# Substitutions in a minibinder against a Leifsonia DUF1931 protein

Target, a DUF1931 domain-containing protein from Leifsonia: MHLIGIAAFERFFSAAGLEIDKNDLRRFDDFISDKVADLVETAVGNAQASGRDVVEPQDLPITAGLRESIHAFGRVGETVSLDAILEQLGRRSTPALPLSDEATAELPQIAGGIGVALARSFRVLDESLKTPQPTHWDKATRIFGMLL

Starting minibinder, 94 residues: SEKDPNGPGYKLTPEERANFKRLQRLNALIRENPDGNYPIEDLKEAIELSKKISEYYLRRYYAKGGKMPVVYKLHMFYLGLYNYFKEKLKEKLQ

Here is the predicted structure of the unmutated complex.
């Protein structure tokens, strides 16, 4: 199950001025799912540090930049599948604490915000870039790994 | 309240806390070994824990009046793990 439909995937990147290779939908799914899993793992740690046993929305490590990207995603009009997010999470690691309903409900918007940040990062890496290449995906993964 | 695991600020029992941590470890082990190189007892434990947690979310769903789609999706998430582990058990027993 993909996070987003193929046509929506293309429209999403077109909004950032890119002609995304539709064969990179799997790279997109893996990238976003890895970052969501990392974010959820951090959120579990935040709940634990606060002496709580259920992950709440305040535990999600939403930086100012990510929040802006989430807001921008809200204007794109595309939907990220919660079912797909959870399926991918199960393939990696289940949370060591239960997620609240409210925290779980935020995951699609967070995933979409990360996608906006990713799309924008390709143009930062190369202002004339039309179609991200494997090296651009690798660079974006390394950069996001330093921050997210 | 403290008896209702759906309440805000719910504290897990020691058993519940251990179950979530244990399922995380078992799922990682099983996913990392698609050839079935892990004890069958670990797989049976993963089946039991995912079932317990799935049933917890289903009860939560109905306790909330059967109107909270996200709670039902959490139920389906752990039910999906349960079904995945059951399929792995069938493979090991062949």
């Amino acid at each position: 199950m993909h996070l987003i439909g193929i046509a929506a995937f293309e429209r999403f990147f077109s909004a950032a001025g890119l002609e995304i290779d539709k064969n990179d939908l799997r790279r997109f799914d893996d990238f976003i799912s890895d970052k969501v899993a990392d974010l959820v793992e951090t959120a579990v740690g935040n709940a634990q540090a606060s002496g709580r046993d259920v992950v709440e929305p305040q535990d999600l490590p939403i930086t100012a930049g990510l929040r802006e990207s989430i807001h921008a995603f809200g204007r794109v009009g595309e939907t990220v599948s919660l079912d797909a997010i959870l399926e991918q999470l199960g393939r990696r690691s289940t949370p060591a604490l239960p997620l609240s309903d409210e925290a779980t409900a935020e995951l699609p918007q967070i995933a979409g915000g990360i996608g906006v940040a990713l799309a924008r990062s390709f143009r930062v890496l190369d202002e004339s870039l039309k179609t991200p290449q494997p090296t651009h995906w690798d660079k974006a993964t390394r950069i996001f790994g330093m921050l997210l | 309240s403290e008896k209702d695991p759906n309440g805000p600020g719910y504290k897990l029992t020691p058993e519940e806390r251990a179950n979530f941590k244990r399922l995380q470890r078992l799922n990682a082990l099983i996913r990392e070994n698609p050839d079935g190189n892990y004890p069958i007892e670990d797989l049976k434990e993963a089946i039991e824990l995912s079932k317990k947690i799935s049933e917890y979310y289903l009860r939560r769903y109905y306790a909330k009046g059967g109107k909270m789609p996200v709670v039902y999706k959490l139920h389906m998430f752990y039910l999906g793990l349960y079904n995945y582990f059951k399929e792995k058990l069938k493979e090991k027993l062949q």

The site ran from a helical stretch of the target (L82 to R91), through a loop (S93 to S100), into another helix beginning at D101, with target D53 and V54 on a separate loop. Binder helix 1 lay along the longer loop, helix 2 reached target D101, and helix 3 covered the helical patch. All structures and outcomes here were computed; none were measured.

## 1. L74K/F77Y

In binder helix 3, L74 rested against target T104, and F77 against target L86 and G90. With L74K/F77Y, the variant was expected to bind less well than the starting design, which remained the baseline.

The lysine kept the T104 contact, formed a salt bridge with target D101 and hydrogen-bonded to the target L99 backbone. The tyrosine still met L86 and G90. Burying polar groups may have cost more than the new bonds repaid, although neither substitution was tested alone.

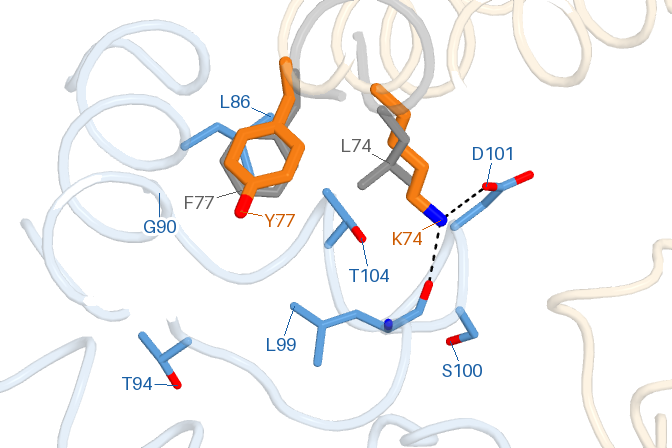
L74K/F77Y, with old side chains in gray, new ones in orange, and target residues including L86, G90, L99, D101 and T104 in blue. The close-ups each come from a single predicted structure, whose polar contacts are dashed; the description keeps to bonds found in a majority of the models.

## 2. K73A

Binder K73, in helix 3, leaned on target L82 and formed a salt bridge with target D83. Predicted binding increased with K73A, and this variant became the baseline.

Alanine gave up the salt bridge but still touched L82, while binder F77 gained contacts with target T94 and P95. A small, helix-favoring side chain may have let the helix settle better, and an exposed salt bridge is often worth little.

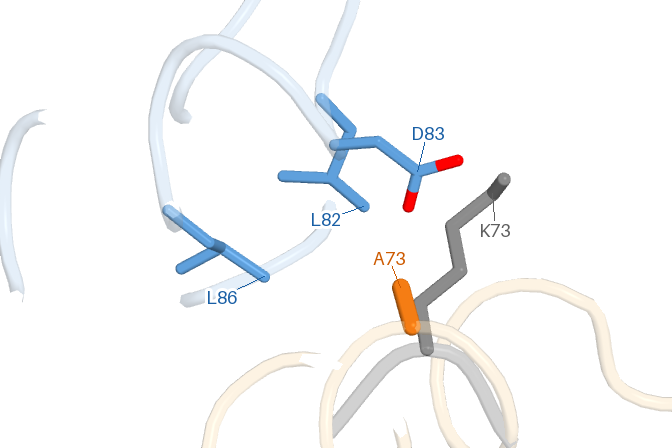
K73A beside target L82, D83 and L86.

## 3. Q24Y/Y57E

Binder Q24, in helix 1, sat against target P95 and A96, while Y57, in binder helix 2, grazed target P98 and L99. According to the model, Q24Y/Y57E probably left recognition intact, and the baseline stood.

The new tyrosine kept the A96 contact and hydrogen-bonded to target E41, whereas the glutamate found no lasting partner. Binder K64 also paired with target D101. The added bonds brought no net predicted gain, though opposing effects could have cancelled.

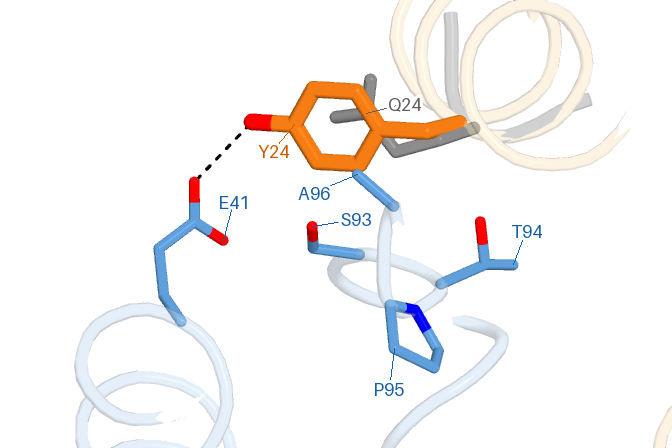
Q24Y with target E41 and S93 through A96.

## 4. M68K

Binder M68, in a loop, only brushed target D101. M68K was predicted to be neutral for affinity and was not kept.

Despite the nearby carboxylate, the lysine made no persistent target contact, presumably staying in solvent.

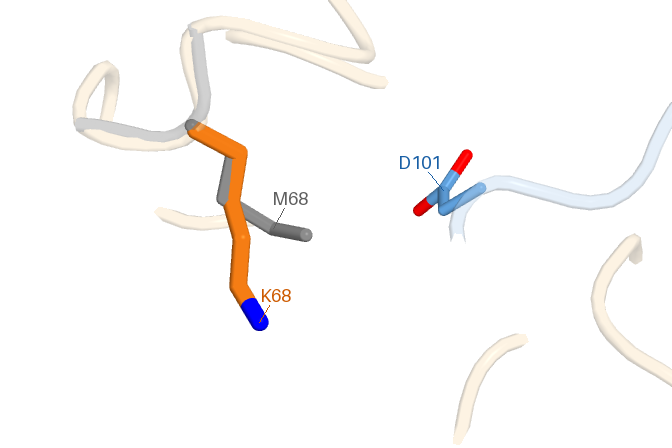
M68K with target D101.

## 5. N6Q

N6, in the binder's N-terminal loop, skimmed target V54 and P98 through E102. The modeled complex suggested that N6Q did not change binding, so asparagine stayed.

Glutamine reached target S100 and D101, hydrogen-bonding to the latter's backbone. The cost of ordering a flexible side chain on a loop may have offset that gain.

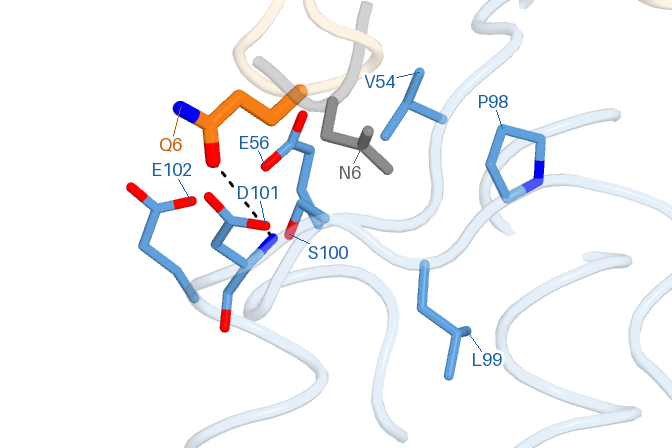
N6Q with target V54, E56 and P98 through E102.

## 6. P8A/N27T

Binder loop residue P8 lay at the fringe of target E56. In binder helix 1, N27 hydrogen-bonded to the target G90 backbone and touched target T94. Given P8A/N27T, the variant was expected to equal the baseline, and neither substitution was retained.

Alanine made no stable contact. Threonine lost the G90 bond but lay against target S93 and T94, both of which gained hydrogen bonds with the backbone of binder Q24. This looked like an even trade.

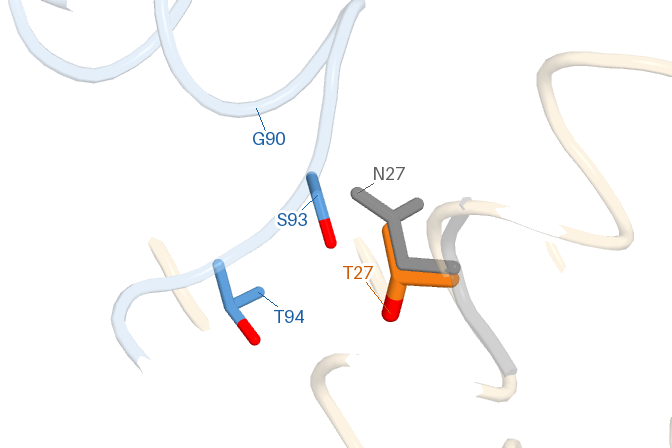
N27T with target G90, S93 and T94.

## 7. R17L/F77M

Binder R17, in helix 1, formed a salt bridge with target D53, and binder F77 now covered target L86, L89, G90, T94 and P95. Computed binding rose with R17L/F77M, and both joined K73A in the baseline.

Leucine nestled against target D53 and P98, and methionine against target L86, L89 and T94. Binder K21 gained a main-chain hydrogen bond with target A96 and binder F20 met target L97, while the binder's N-terminal loop lost contacts with target G51, V54 and E56. A better fit of helix 1 along the target loop may explain the result, but the credit could not be divided between the substitutions.

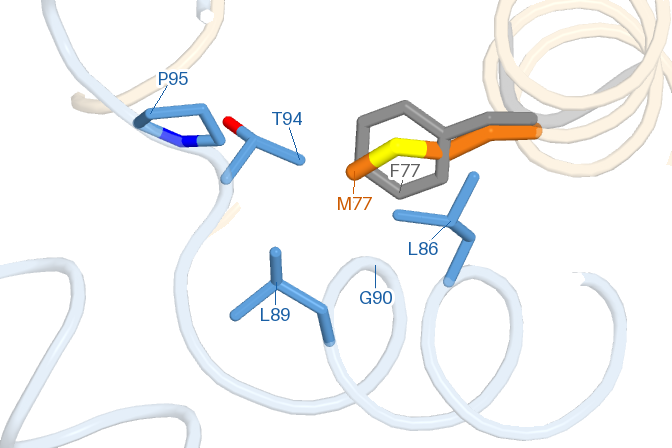
F77M among target L86, L89, G90, T94 and P95.

## 8. L17I

Binder L17 contacted target D53 and P98. In the model, L17I probably preserved recognition at the baseline level, and leucine was kept.

Isoleucine touched the same residues, suggesting that this spot tolerated either branching pattern in an aliphatic side chain.

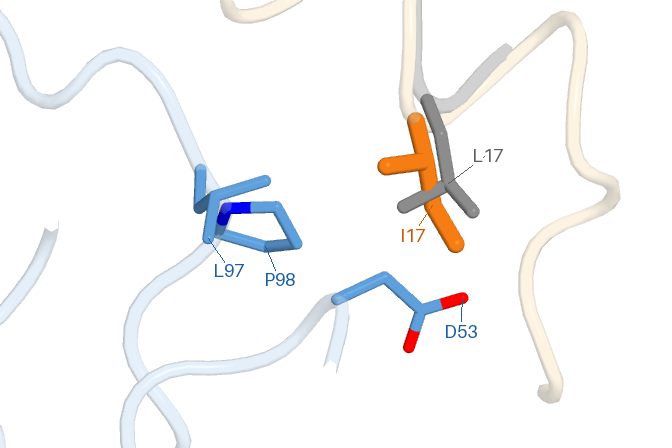
L17I with target D53, L97 and P98.

## 9. M77R

Binder M77 occupied the patch formed by target L86, L89 and T94. M77R was predicted to reduce affinity sharply, and methionine stayed.

Arginine held on to L86 alone. Its charged group was probably poorly accommodated on this largely nonpolar surface, where it would have to shed water without gaining an acidic partner.

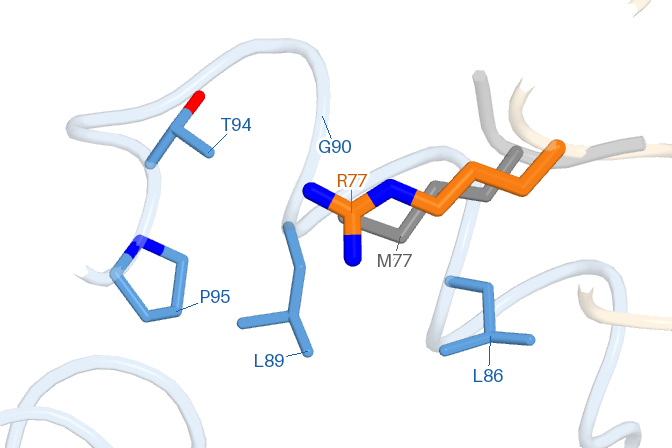
M77R among target L86, L89, G90, T94 and P95.

## 10. P5R

P5, in the binder's N-terminal loop, rested on target V54. The modeled complex indicated that P5R neither tightened nor loosened binding, leaving the baseline in place.

Arginine made no sustained target contact, so the proline's contact probably contributed little.

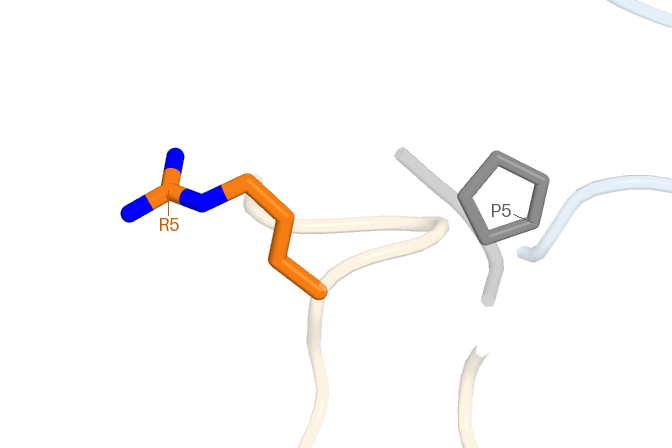
P5R, with the old binder laid onto the new pose and no target residue near enough to draw.

## 11. N6F

In this baseline, binder N6 only grazed target V54. With N6F, the variant was expected to match the baseline in binding, and it was not adopted.

The ring found no settled place on the target. Extra hydrophobic area presumably offered nothing without a surface to cover.

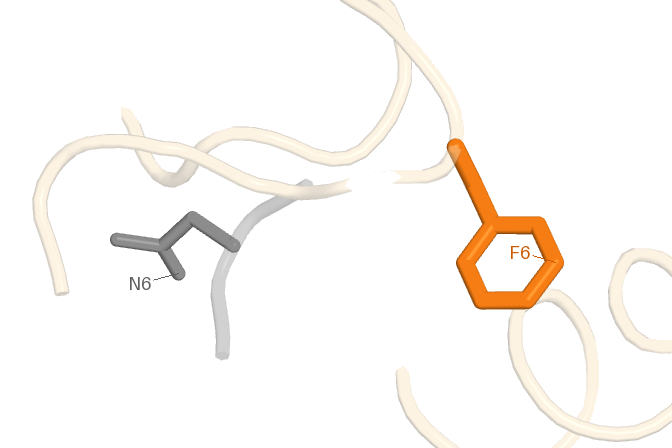
N6F, with the old binder overlaid on the new pose and no target residue within drawing range.

## 12. Y57V

Binder Y57, in helix 2, made glancing contact with target P98 and L99. Predicted binding was essentially unchanged by Y57V, and tyrosine remained.

Valine did not engage the target, and contacts elsewhere were both gained and lost. As with the earlier variant carrying glutamate here, the ring appeared dispensable for the interface.

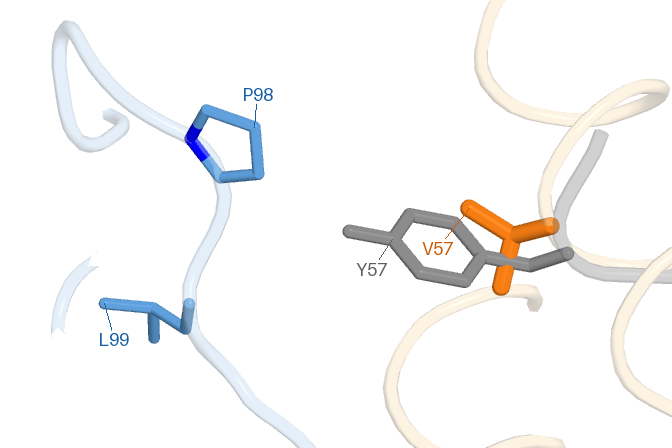
Y57V with target P98 and L99.

## 13. V70I

Binder V70, in helix 3, sat among target L82, D101, T104 and A105. By the model's account, V70I probably left recognition as it was, so valine was retained.

Isoleucine lost L82 but kept the other contacts. The site seemed to accept an extra carbon without rewarding it.

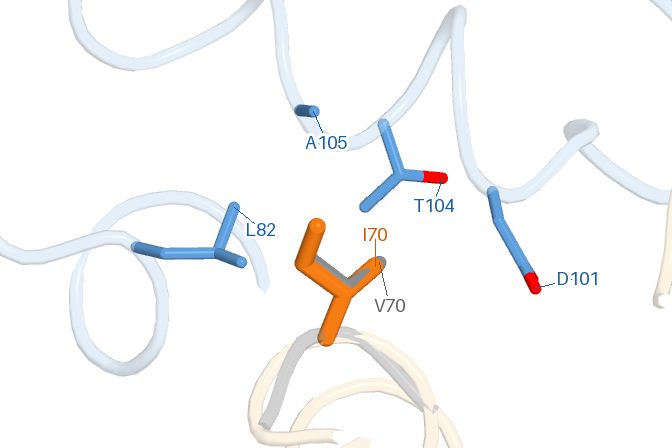
V70I among target L82, D101, T104 and A105.

## 14. R60K

Binder R60, in helix 2, formed a salt bridge with target D101. R60K came out as neutral for predicted affinity and was not carried forward.

Lysine made the same bridge, suggesting that either cation could serve. Whether the charge itself was needed went untested.

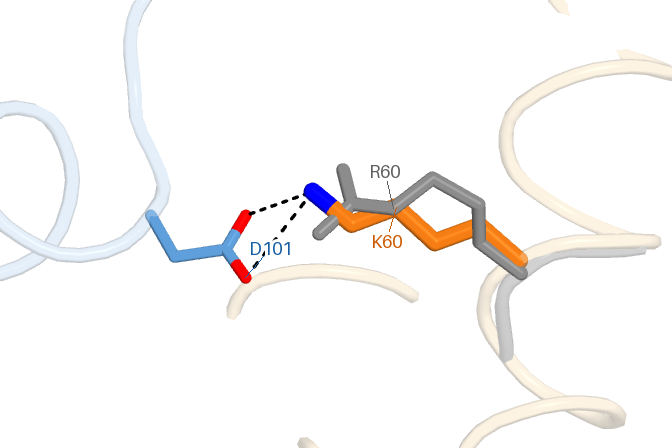
R60K with target D101.

## 15. P5T/N6V

In the binder's N-terminal loop, P5 lay against target V54, which binder N6 touched only lightly. The modeled complex pointed to unchanged binding for P5T/N6V, and the baseline held.

Threonine skimmed target V54 and E56, and the new valine had no consistent partner. Together with the earlier variants at these positions, this suggested that both were peripheral.

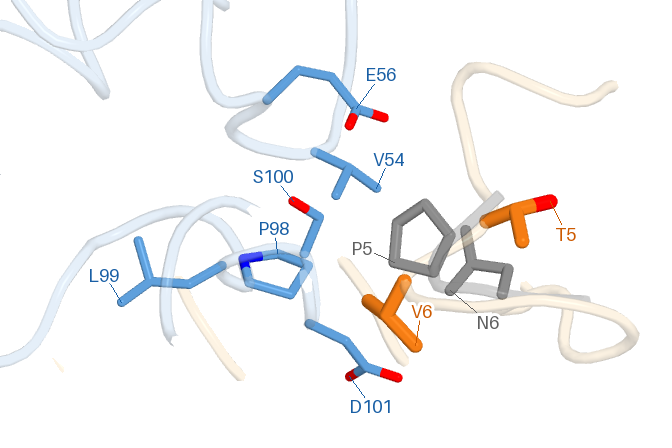
P5T/N6V with target V54, E56 and P98 through D101.

## The final design and what the target favors

The best design carried R17L/K73A/F77M. It was predicted to bind better than the start, with a confidently modeled interface.

Final sequence: SEKDPNGPGYKLTPEELANFKRLQRLNALIRENPDGNYPIEDLKEAIELSKKISEYYLRRYYAKGGKMPVVYALHMMYLGLYNYFKEKLKEKLQ

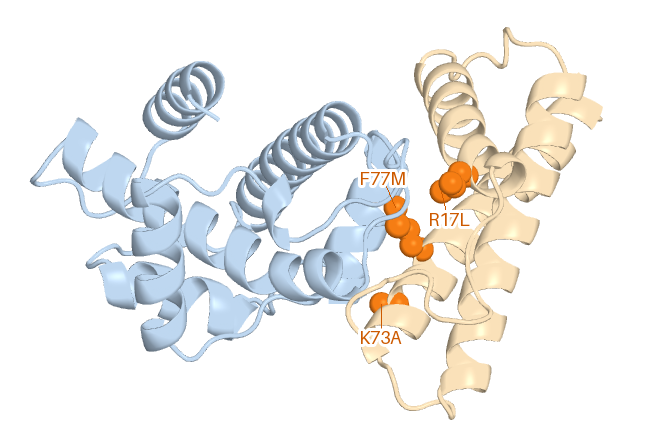
The final complex, with the target in pale blue, the binder in pale orange and the side chains of R17L/K73A/F77M as orange spheres.

The predictions favored a nonpolar face on binder helix 3 against target L82, L86, L89 and T104. That meant valine or isoleucine at 70, a small alanine at 73, leucine at 74 and methionine at 77, with the unvaried binder L81 beside target G90 and T94. On helix 1, they favored leucine or isoleucine at 17, at least in company with M77, sharing target P98 with binder F20.

Around this core, binder K21, N27 and R31 hydrogen-bonded to the target backbone, although the bond from 27 appeared replaceable. Arginine or lysine at binder position 60 paired with target D101.

The predictions argued most strongly against arginine at 77, and also against making 74 and 77 more polar together. Substitutions at peripheral binder positions 5, 6, 8, 57 and 68 offered no evident benefit. Salt bridges were a poor guide, since both predicted improvements gave one up; well-fitted nonpolar contact seemed to matter more.